# Editing an antibody Fv against a PilZ domain-containing protein

A surface that mixes lysines with acidic residues poses a chemical problem: a binder charge that attracts one side chain may repel its neighbor. The target, a PilZ domain-containing protein from Desulfobacterales, presented such a site, much of it helical. All structures and binding effects described here were predicted by computation, not measured in a laboratory.

Target sequence: MIENKRKHFRLNSLNLSHVGVYENDLLVRQGMGRTLNVSESGILLETNFPINHKSNVLLSIGLEEDLVDIKGNIVHTILAGKDKYKTGLKINNITKPGLEIVKGYISDFTSKIN

Starting Fv: VH: EVQLQESGAELMKPGASVKISCKATGYTSTKDSAEWIKQRPGHSLEWIGEIDLALGSTYYNEKVKGKVTFTADASSNTAYMQLSSLTSEDSAVYYCARTNRTNFYWGQGTTLTVSS VL: DIELTQSPATLSVTPGDSVSLSCRASQSISKHLHWYQQKSHESPRLLIKYASTLESGIPSRFSGSGSGTDFTLSINSVETEDFGVYFCQQYNQYPDTFGGGTKLDIK

Here is the predicted structure of the unmutated complex.
């Protein structure tokens, strides 16, 4: 596991996501997964299929009433149980409005705690 | 009624630093971003960057790398932009804007003049 | 960076004319585009948000259309108060960028 150099708060939450796996800009697999945590810069994704370390991933994540599309690079993938894979993703493409939705989701949780 | 008040006009020497403020009044949310826009005379608008007032995240235009720093004071609902190592190229009007998914407010602009 | 190209650079018209101003993006920005009006020595005034949504308090003679890469601001029956410079802004991705502007002059 690579030492985490995160700049942003990570919210532990379970959100359903469509997952598209791309190699050299070609869709090689798609399916469903869930996020285990989310931040402005990264996501921990759980799937029941492996994802090649050299792949790029397109997520469509449900955050309450909103759907946000995120492209990410794989930081690491580990087998976390029988047919369960946890993949750390660094966000490399998200629209500015999409990021605002992510930030709003995180902020709402933070203000509710306080 | 929301009002954005920027700090007043500045006349500065080359090499100095200046800190421009943008205070919001009548505003009840801290979930917006404070954005900064530069406009030199006869030129279009240039986006400098932004700071998320709730999370503190900053985003800078690559063109201003090392020139500007954003900060904010949530208790006073004030955002700040500091410009360092001023040159004549920094002479411009600087606007702040407060934006979120539903609200868009612009300050009156701060004129910065850097004399030789 | 996403480049926004506005055309024409200057448009001279008589009050009462109807005009269309163009803004083209170098890549798709969906509908994440705002239109602004700026008069001399004033801050920009938001006219249209999200490509086509009229901002509160803006006269209905202003309208916006487009998606993807091609966007249009239309002014139906220009009035003397409409003269000034019009800018488009994309906020689809960082950094935000603005077009070079279209100056609307009286003929």
């Amino acid at each position: 596991m690579i030492e985490n150099k995160r700049k942003h708060f990570r919210l532990n939450s379970l959100n359903l996501s469509h997952v598209g796996v791309y190699e050299n800009d070609l869709l090689v697999r798609q399916g469903m997964g869930r996020t285990l945590n989310v931040s402005e810069s990264g996501i921990l994704l759980e799937t029941n299929f492996p994802i090649n370390h050299k792949s790029n991933v397109l997520l469509s994540i449900g955050l309450e009433e909103d759907l946000v599309d995120i492209k990410g690079n794989i930081v690491h993938t580990i087998l976390a149980g029988k047919d369960k894979y946890k993949t750390g993703l660094k966000i490399n493409n998200i629209t500015k409005p999409g990021l605002e939705i992510v930030k709003g989701y995180i902020s709402d949780f933070t203000s509710k705690i306080n | 009624e929301v009002q954005l008040q920027e700090s007043g006009a500045e006349l500065m020497k080359p090499g100095a630093s200046v800190k421009i403020s943008c205070k919001a009044t009548g505003y009840t949310s801290t979930k917006d971003s404070a954005e900064w826009i530069k406009q030199r005379p006869g030129h279009s608008l240039e986006w400098i960057g932004e700071i998320d007032l709730a999370l503190g995240s900053t985003y800078y235009n690559e063109k201003v790398k090392g020139k500007v720093t954003f900060t904010a004071d949530a208790s006073s609902n004030t955002a700040y932009m500091q410009l360092s190592s001023l040159t004549s190229e920094d002479s411009a009007v600087y606007y702040c804007a407060r934006t979120n998914r539903t609200n868009f407010y612009w300050g009156q602009g701060t004129t910065l003049t850097v004399s030789s | 960076d996403i480049e926004l190209t506005q055309s024409p650079a200057t448009l001279s018209v008589t009050p009462g004319d109807s005009v269309s101003l163009s803004c083209r993006a170098s890549q798709s920005i969906s509908k994440h585009l705002h239109w602004y009006q700026q008069k001399s020595h004033e801050s920009p005034r938001l006219l249209i948000k999200y490509a086509s949504t009229l901002e509160s308090g803006i006269p209905s003679r202003f309208s916006g259309s487009g998606s993807g890469t091609d966007f249009t601001l239309s002014i139906n029956s220009v009035e003397t108060e409409d003269f000034g410079v019009y800018f488009c802004q994309q906020y689809n991705q960082y950094p935000d960028t603005f077009g070079g502007g279209t100056k609307l002059d009286i003929k």

Residues were numbered sequentially along each chain. Initially, heavy-chain Glu35 and Glu50 and light-chain Asp96 formed salt bridges with target Lys96, while light-chain His32 and Tyr91 rested against target Pro97. Heavy-chain Lys31 paired with target Asp108.

## Heavy-chain p.Ala54Lys with light-chain p.Lys31Ser and p.Gln93Arg

Heavy-chain Ala54 grazed target Ser107, light-chain Gln93 grazed target Lys96, and light-chain Lys31 made no stable contact. Together, the edits were predicted to improve binding, and this variant became the parent, the basis for further edits.

Light-chain Arg93 hydrogen-bonded to target Asn93 and the Ile94 backbone and lay against Thr95. The other edited residues gained nothing, and heavy-chain Asp52 lost its salt bridge to target Lys103. The arginine may have contributed, but its effect was not isolated.

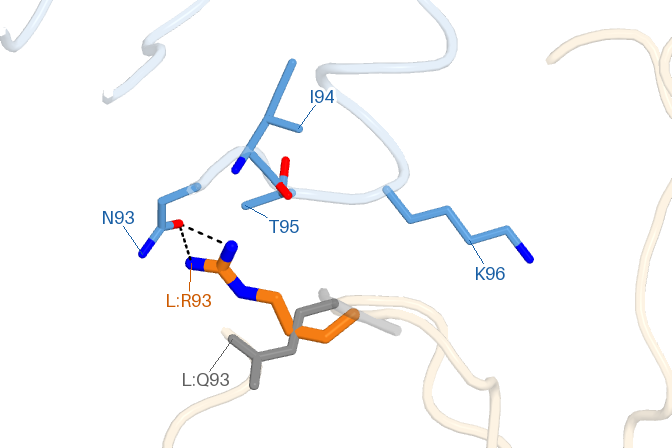
Light-chain p.Gln93Arg, with the old side chain gray, the new one orange, and target Asn93, Ile94, Thr95 and Lys96 blue. Only one of the repeated predictions is pictured each time, with dashes for its possible hydrogen bonds; the discussion ignores those that don't recur across predictions.

## Heavy-chain p.Tyr59Val

Heavy-chain Tyr59 hydrogen-bonded to target Glu40 and touched Leu99. The valine variant scored level with the parent, which was retained. Valine had no lasting contact, while heavy-chain Arg101 gained packing against target Glu100. The tyrosine's contacts therefore seemed dispensable or compensated here.

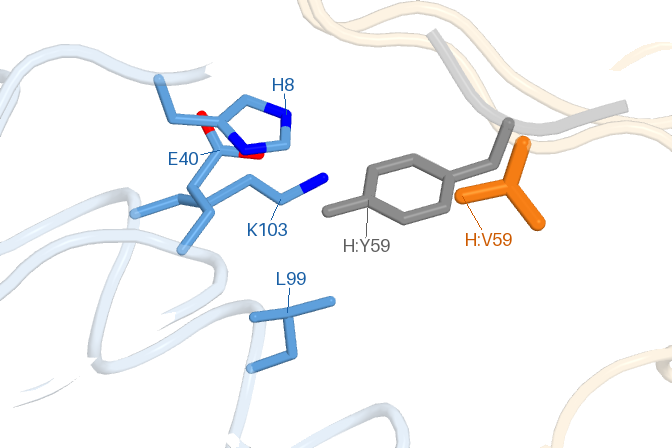
Heavy-chain p.Tyr59Val with target His8, Glu40, Leu99 and Lys103.

## Heavy-chain p.Leu55His

Heavy-chain Leu55, in CDR-H2, lay against target Lys103. Histidine was predicted to impair binding severely and was discarded. It packed against and hydrogen-bonded to target Ser107 instead, and heavy-chain Glu50 lost its salt bridge to target Lys103. A polar ring probably replaced leucine poorly along the lysine's hydrocarbon stem.

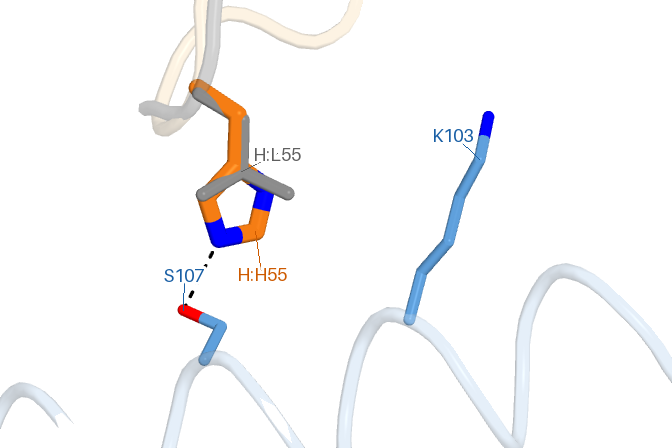
Heavy-chain p.Leu55His with target Lys103 and Ser107, the parent overlaid on the new pose.

## Heavy-chain p.Leu55Ile with light-chain p.Asn92Asp and p.Asp96Lys

Heavy-chain Leu55 touched target Lys103, while light-chain Asn92 and Asp96 held target Lys96 by a backbone hydrogen bond and a salt bridge, respectively. This variant scored far below the parent and was dropped. No reliable pose emerged. Repulsion between the new lysine and target Lys96 was a plausible but unproven cause.

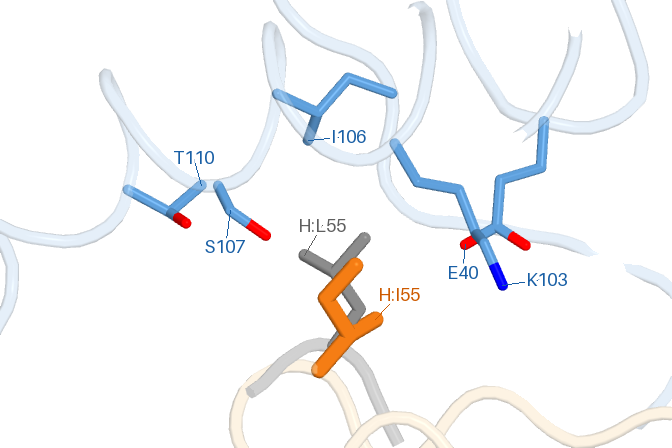
Heavy-chain p.Leu55Ile, overlaid on the parent's pose, with target Lys103, Ile106 and Ser107.

## Heavy-chain p.Asp52Phe

In the parent, heavy-chain Asp52 only brushed target Lys103. The phenylalanine variant was expected to be a stronger binder and became the parent.

The ring lay against target Lys103 and Ser107. Heavy-chain Thr30 and Leu55 also reached that serine, although heavy-chain Tyr59 lost its contacts. The gain could have reflected either new packing or removal of an acid that had started near target Glu100.

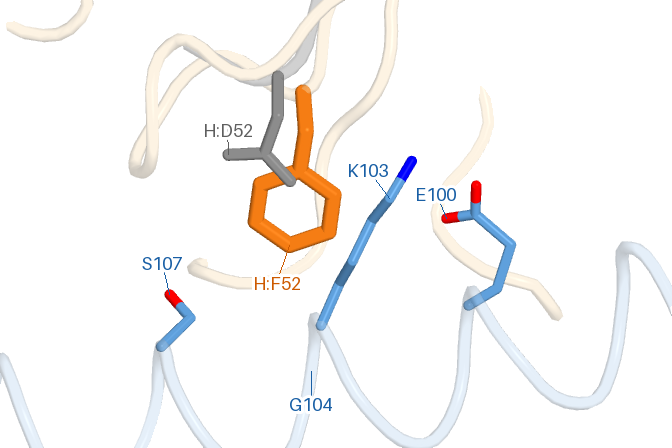
Heavy-chain p.Asp52Phe with target Glu100, Lys103, Gly104 and Ser107.

## Heavy-chain p.Arg101Tyr

Heavy-chain Arg101, in CDR-H3, formed a salt bridge with target Asp66 and touched Glu100 and Ile101. Tyrosine was predicted to be harmful, so arginine stayed. Of those contacts, the ring kept only Glu100, suggesting that the charge pair mattered.

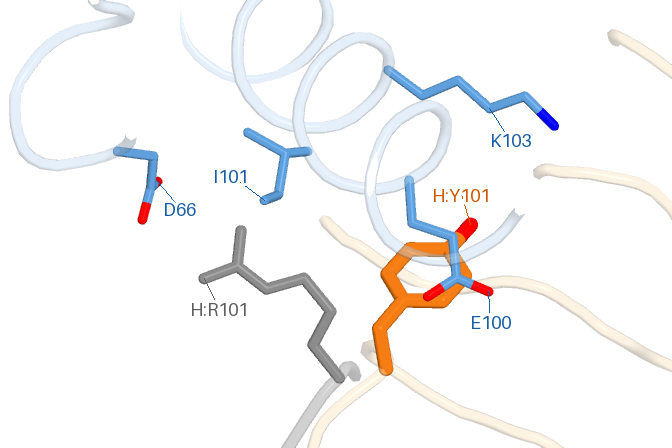
Heavy-chain p.Arg101Tyr with target Asp66, Glu100, Ile101 and Lys103.

## Light-chain p.Asn92Asp

Light-chain Asn92, in CDR-L3, shared a backbone-to-backbone hydrogen bond with target Lys96. Aspartate alone was predicted to be harmless but was not adopted. The bond persisted, presumably because it needed no particular side chain. This pointed to the accompanying edits as the source of the earlier triple variant's decline.

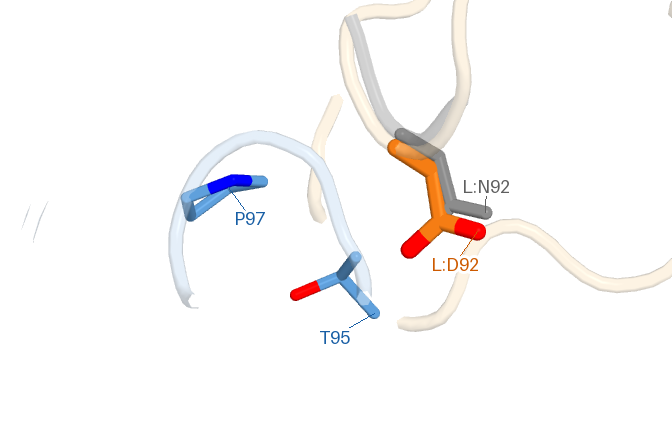
Light-chain p.Asn92Asp with target Thr95 and Pro97.

## Light-chain p.Tyr94Ile

Light-chain Tyr94 touched target Lys96 and Leu99 and hydrogen-bonded to Lys103. Isoleucine was predicted to improve binding and was carried forward.

It contacted only target Lys96, but heavy-chain Tyr59 regained target Glu40 and Leu99. The smaller side chain may have let neighboring residues settle better, although its own contacts did not explain the gain.

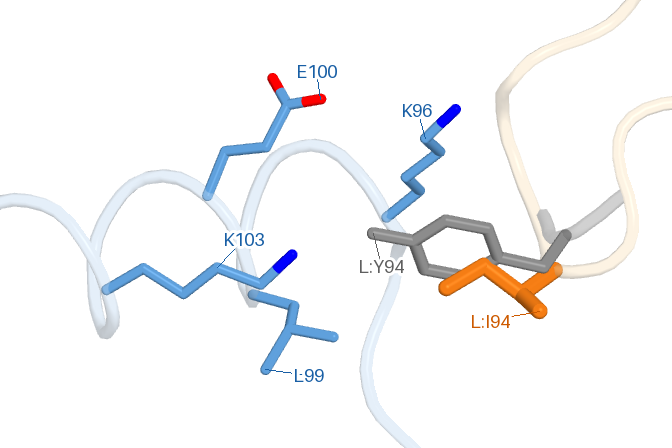
Light-chain p.Tyr94Ile with target Lys96, Leu99, Glu100 and Lys103.

## Light-chain p.Asn92Gln

Light-chain Asn92 still held the backbone of target Lys96. Glutamine left predicted binding essentially unchanged, and the parent stood. It preserved the bond and added packing against target Thr95, again suggesting that the backbone mattered most here.

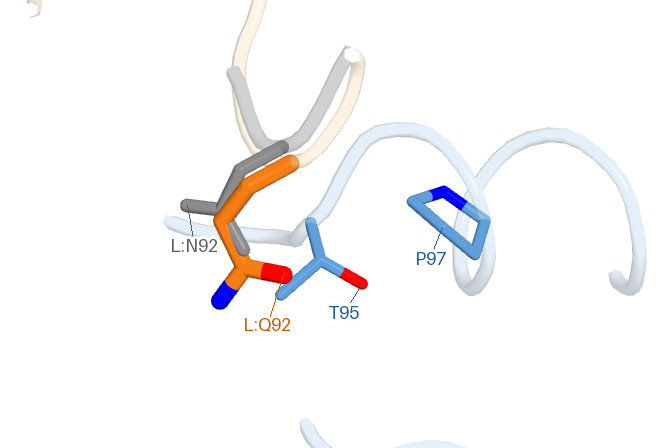
Light-chain p.Asn92Gln with target Thr95 and Pro97.

## Heavy-chain p.Phe52Trp

Heavy-chain Phe52 rested on target Lys103 and Ser107. With tryptophan, the variant scored below the parent and was set aside. The larger ring touched target Glu100, Lys103 and Gly104. Heavy-chain Leu55 lost target Ile106, and heavy-chain Arg101 lost its salt bridge, so the added bulk probably disturbed the wider fit.

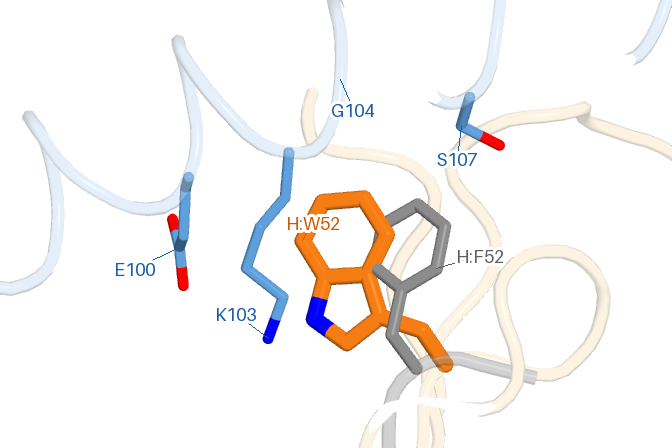
Heavy-chain p.Phe52Trp with target Glu100, Lys103, Gly104 and Ser107.

## Heavy-chain p.Phe52Tyr and p.Tyr59Lys with light-chain p.Ile94Gln

Heavy-chain Phe52 contacted target Lys103 and Ser107; heavy-chain Tyr59, target Glu40, Leu99 and Lys103; and light-chain Ile94, target Lys96. The variant was expected to be a much weaker binder and was not kept.

The new tyrosine retained only target Lys103, the lysine found no stable partner, and the glutamine still touched target Lys96, whose salt bridge with heavy-chain Glu50 disappeared. Added polarity may have loosened packing, but no single edit could be blamed.

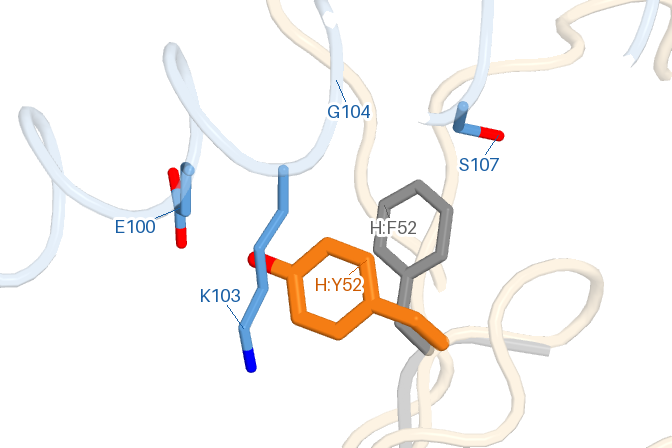
Heavy-chain p.Phe52Tyr with target Glu100, Lys103, Gly104 and Ser107.

## Heavy-chain p.Tyr59Lys

This variant changed only heavy-chain Tyr59, which spanned target Glu40, Leu99 and Lys103. Lysine was predicted to impair binding, so tyrosine remained. The lysine merely grazed target Leu99. Because valine had shed the tyrosine's contacts harmlessly in an earlier parent, positive charge near target Lys103 seemed a likelier cause than lost packing.

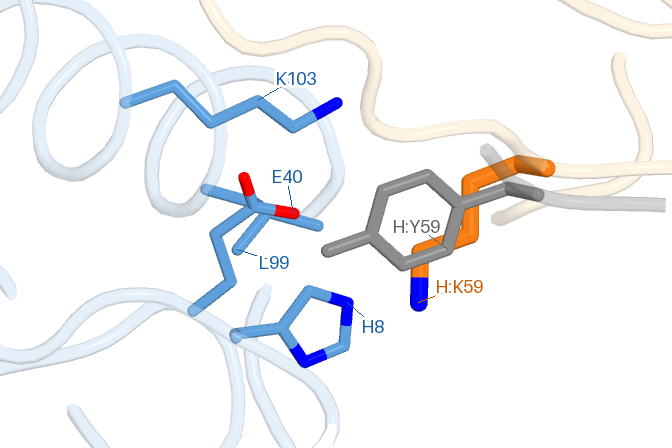
Heavy-chain p.Tyr59Lys with target His8, Glu40, Leu99 and Lys103.

## Light-chain p.Arg93Tyr

By now, light-chain Arg93 only skimmed target Asn93, Ile94 and Lys96. Tyrosine scored about the same, leaving the parent in place. Its ring lay against target Ile94 and Thr95, and the position apparently did not require a positive charge.

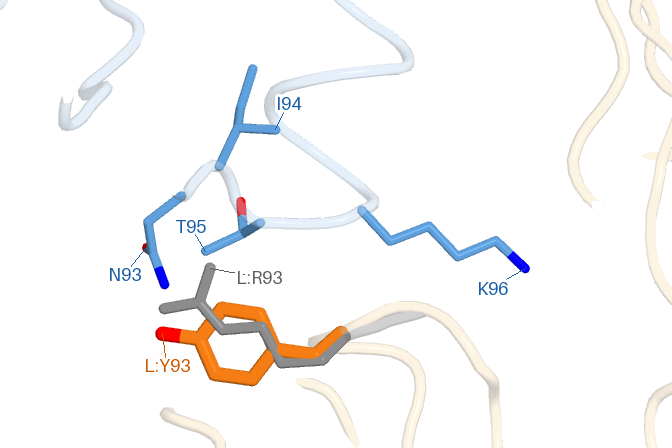
Light-chain p.Arg93Tyr with target Asn93, Ile94, Thr95 and Lys96.

## Heavy-chain p.Phe52Ala

This edit removed the heavy-chain ring that touched target Lys103 and Ser107. It was predicted to be harmless, though the parent kept phenylalanine. Alanine made no stable contact, suggesting that p.Asp52Phe had helped mainly by removing aspartate rather than by adding a ring.

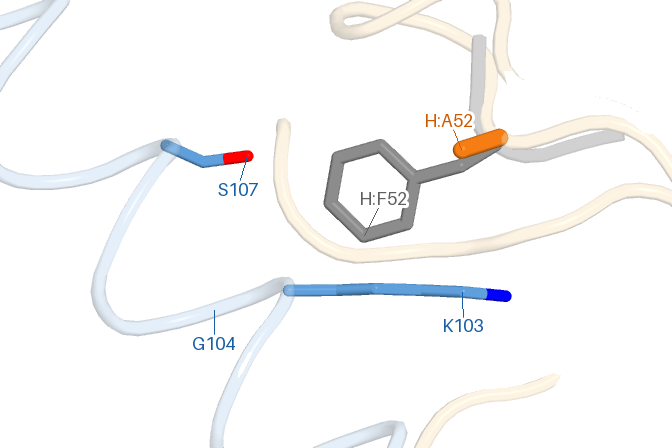
Heavy-chain p.Phe52Ala with target Lys103, Gly104 and Ser107.

## Heavy-chain p.Leu55Phe

Heavy-chain Leu55 now sat against target Lys103, Ile106 and Ser107. Phenylalanine was predicted to be very harmful and was rejected. The complex could not be modelled reliably, so contacts offered no explanation. Taken with histidine, the result suggested that rings fitted poorly here, even nonpolar ones.

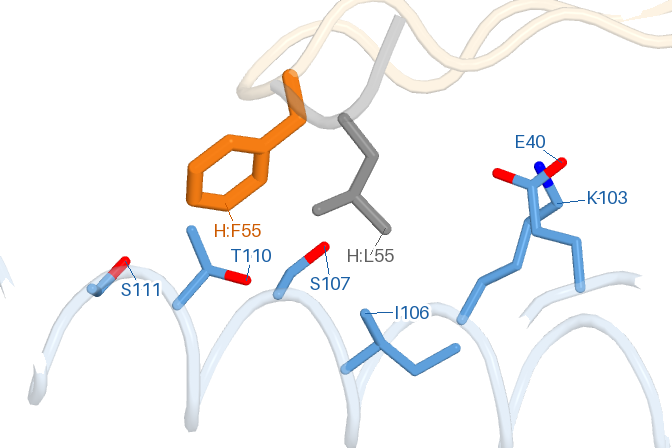
Heavy-chain p.Leu55Phe, overlaid on the parent's pose, with target Lys103, Ile106 and Ser107.

## Heavy-chain p.Thr30His, p.Leu55His and p.Gly56Tyr

Heavy-chain Thr30 had no lasting contact, heavy-chain Gly56 grazed target Asn114, and heavy-chain Leu55 touched target Lys103, Ile106 and Ser107. The variant scored far below the parent, which was retained.

Heavy-chain His55 kept only target Ser107, and the other new residues found no steady partners. Losing leucine was a likely contributor, given the earlier histidine result, although the other edits were never tested alone.

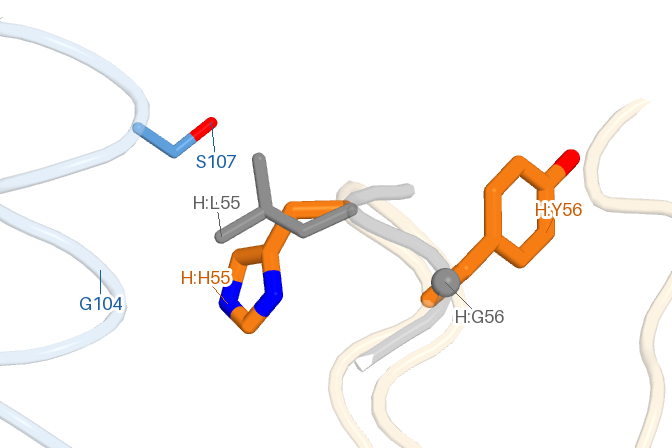
Heavy-chain p.Leu55His and p.Gly56Tyr with target Gly104 and Ser107, the parent overlaid on the new pose.

## The resulting design

The best design combined heavy-chain p.Asp52Phe and p.Ala54Lys with light-chain p.Lys31Ser, p.Gln93Arg and p.Tyr94Ile. It was expected to be a much stronger binder than the starting Fv. In its confidently modelled interface, heavy-chain Lys54 hydrogen-bonded to the backbones of target Ser107 and Asn114.

Final Fv: VH: EVQLQESGAELMKPGASVKISCKATGYTSTKDSAEWIKQRPGHSLEWIGEIFLKLGSTYYNEKVKGKVTFTADASSNTAYMQLSSLTSEDSAVYYCARTNRTNFYWGQGTTLTVSS VL: DIELTQSPATLSVTPGDSVSLSCRASQSISSHLHWYQQKSHESPRLLIKYASTLESGIPSRFSGSGSGTDFTLSINSVETEDFGVYFCQQYNRIPDTFGGGTKLDIK

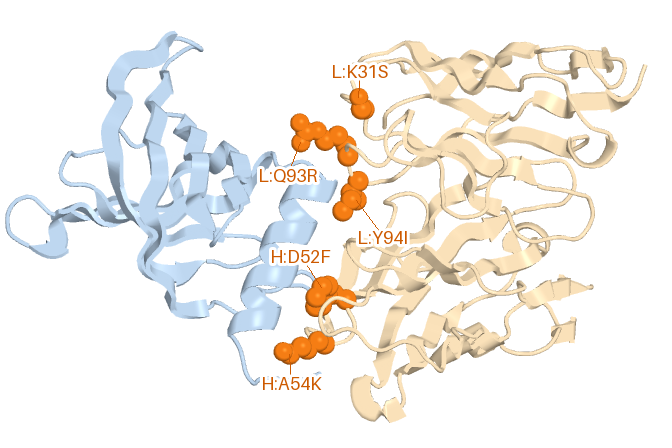
The final complex, with the target pale blue, the binder pale orange, and side chains changed from the start as orange spheres.

## What the predictions favored

The favored designs surrounded target Lys96 with acids (heavy-chain Glu35 and Glu50, light-chain Asp96) and covered target Pro97 with rings (light-chain His32 and Tyr91), although none of these residues was edited alone. Single edits supported heavy-chain Leu55 against the target helix at Lys103, Ile106 and Ser107, heavy-chain Arg101 opposite target Asp66, and isoleucine over tyrosine at light-chain position 94.

Heavy-chain position 52 accepted phenylalanine or alanine, and light-chain positions 92 and 93 tolerated several side chains. On the heavy chain, the predictions argued against aspartate or tryptophan at 52, lysine at 59, tyrosine at 101 and, most strongly, rings at 55.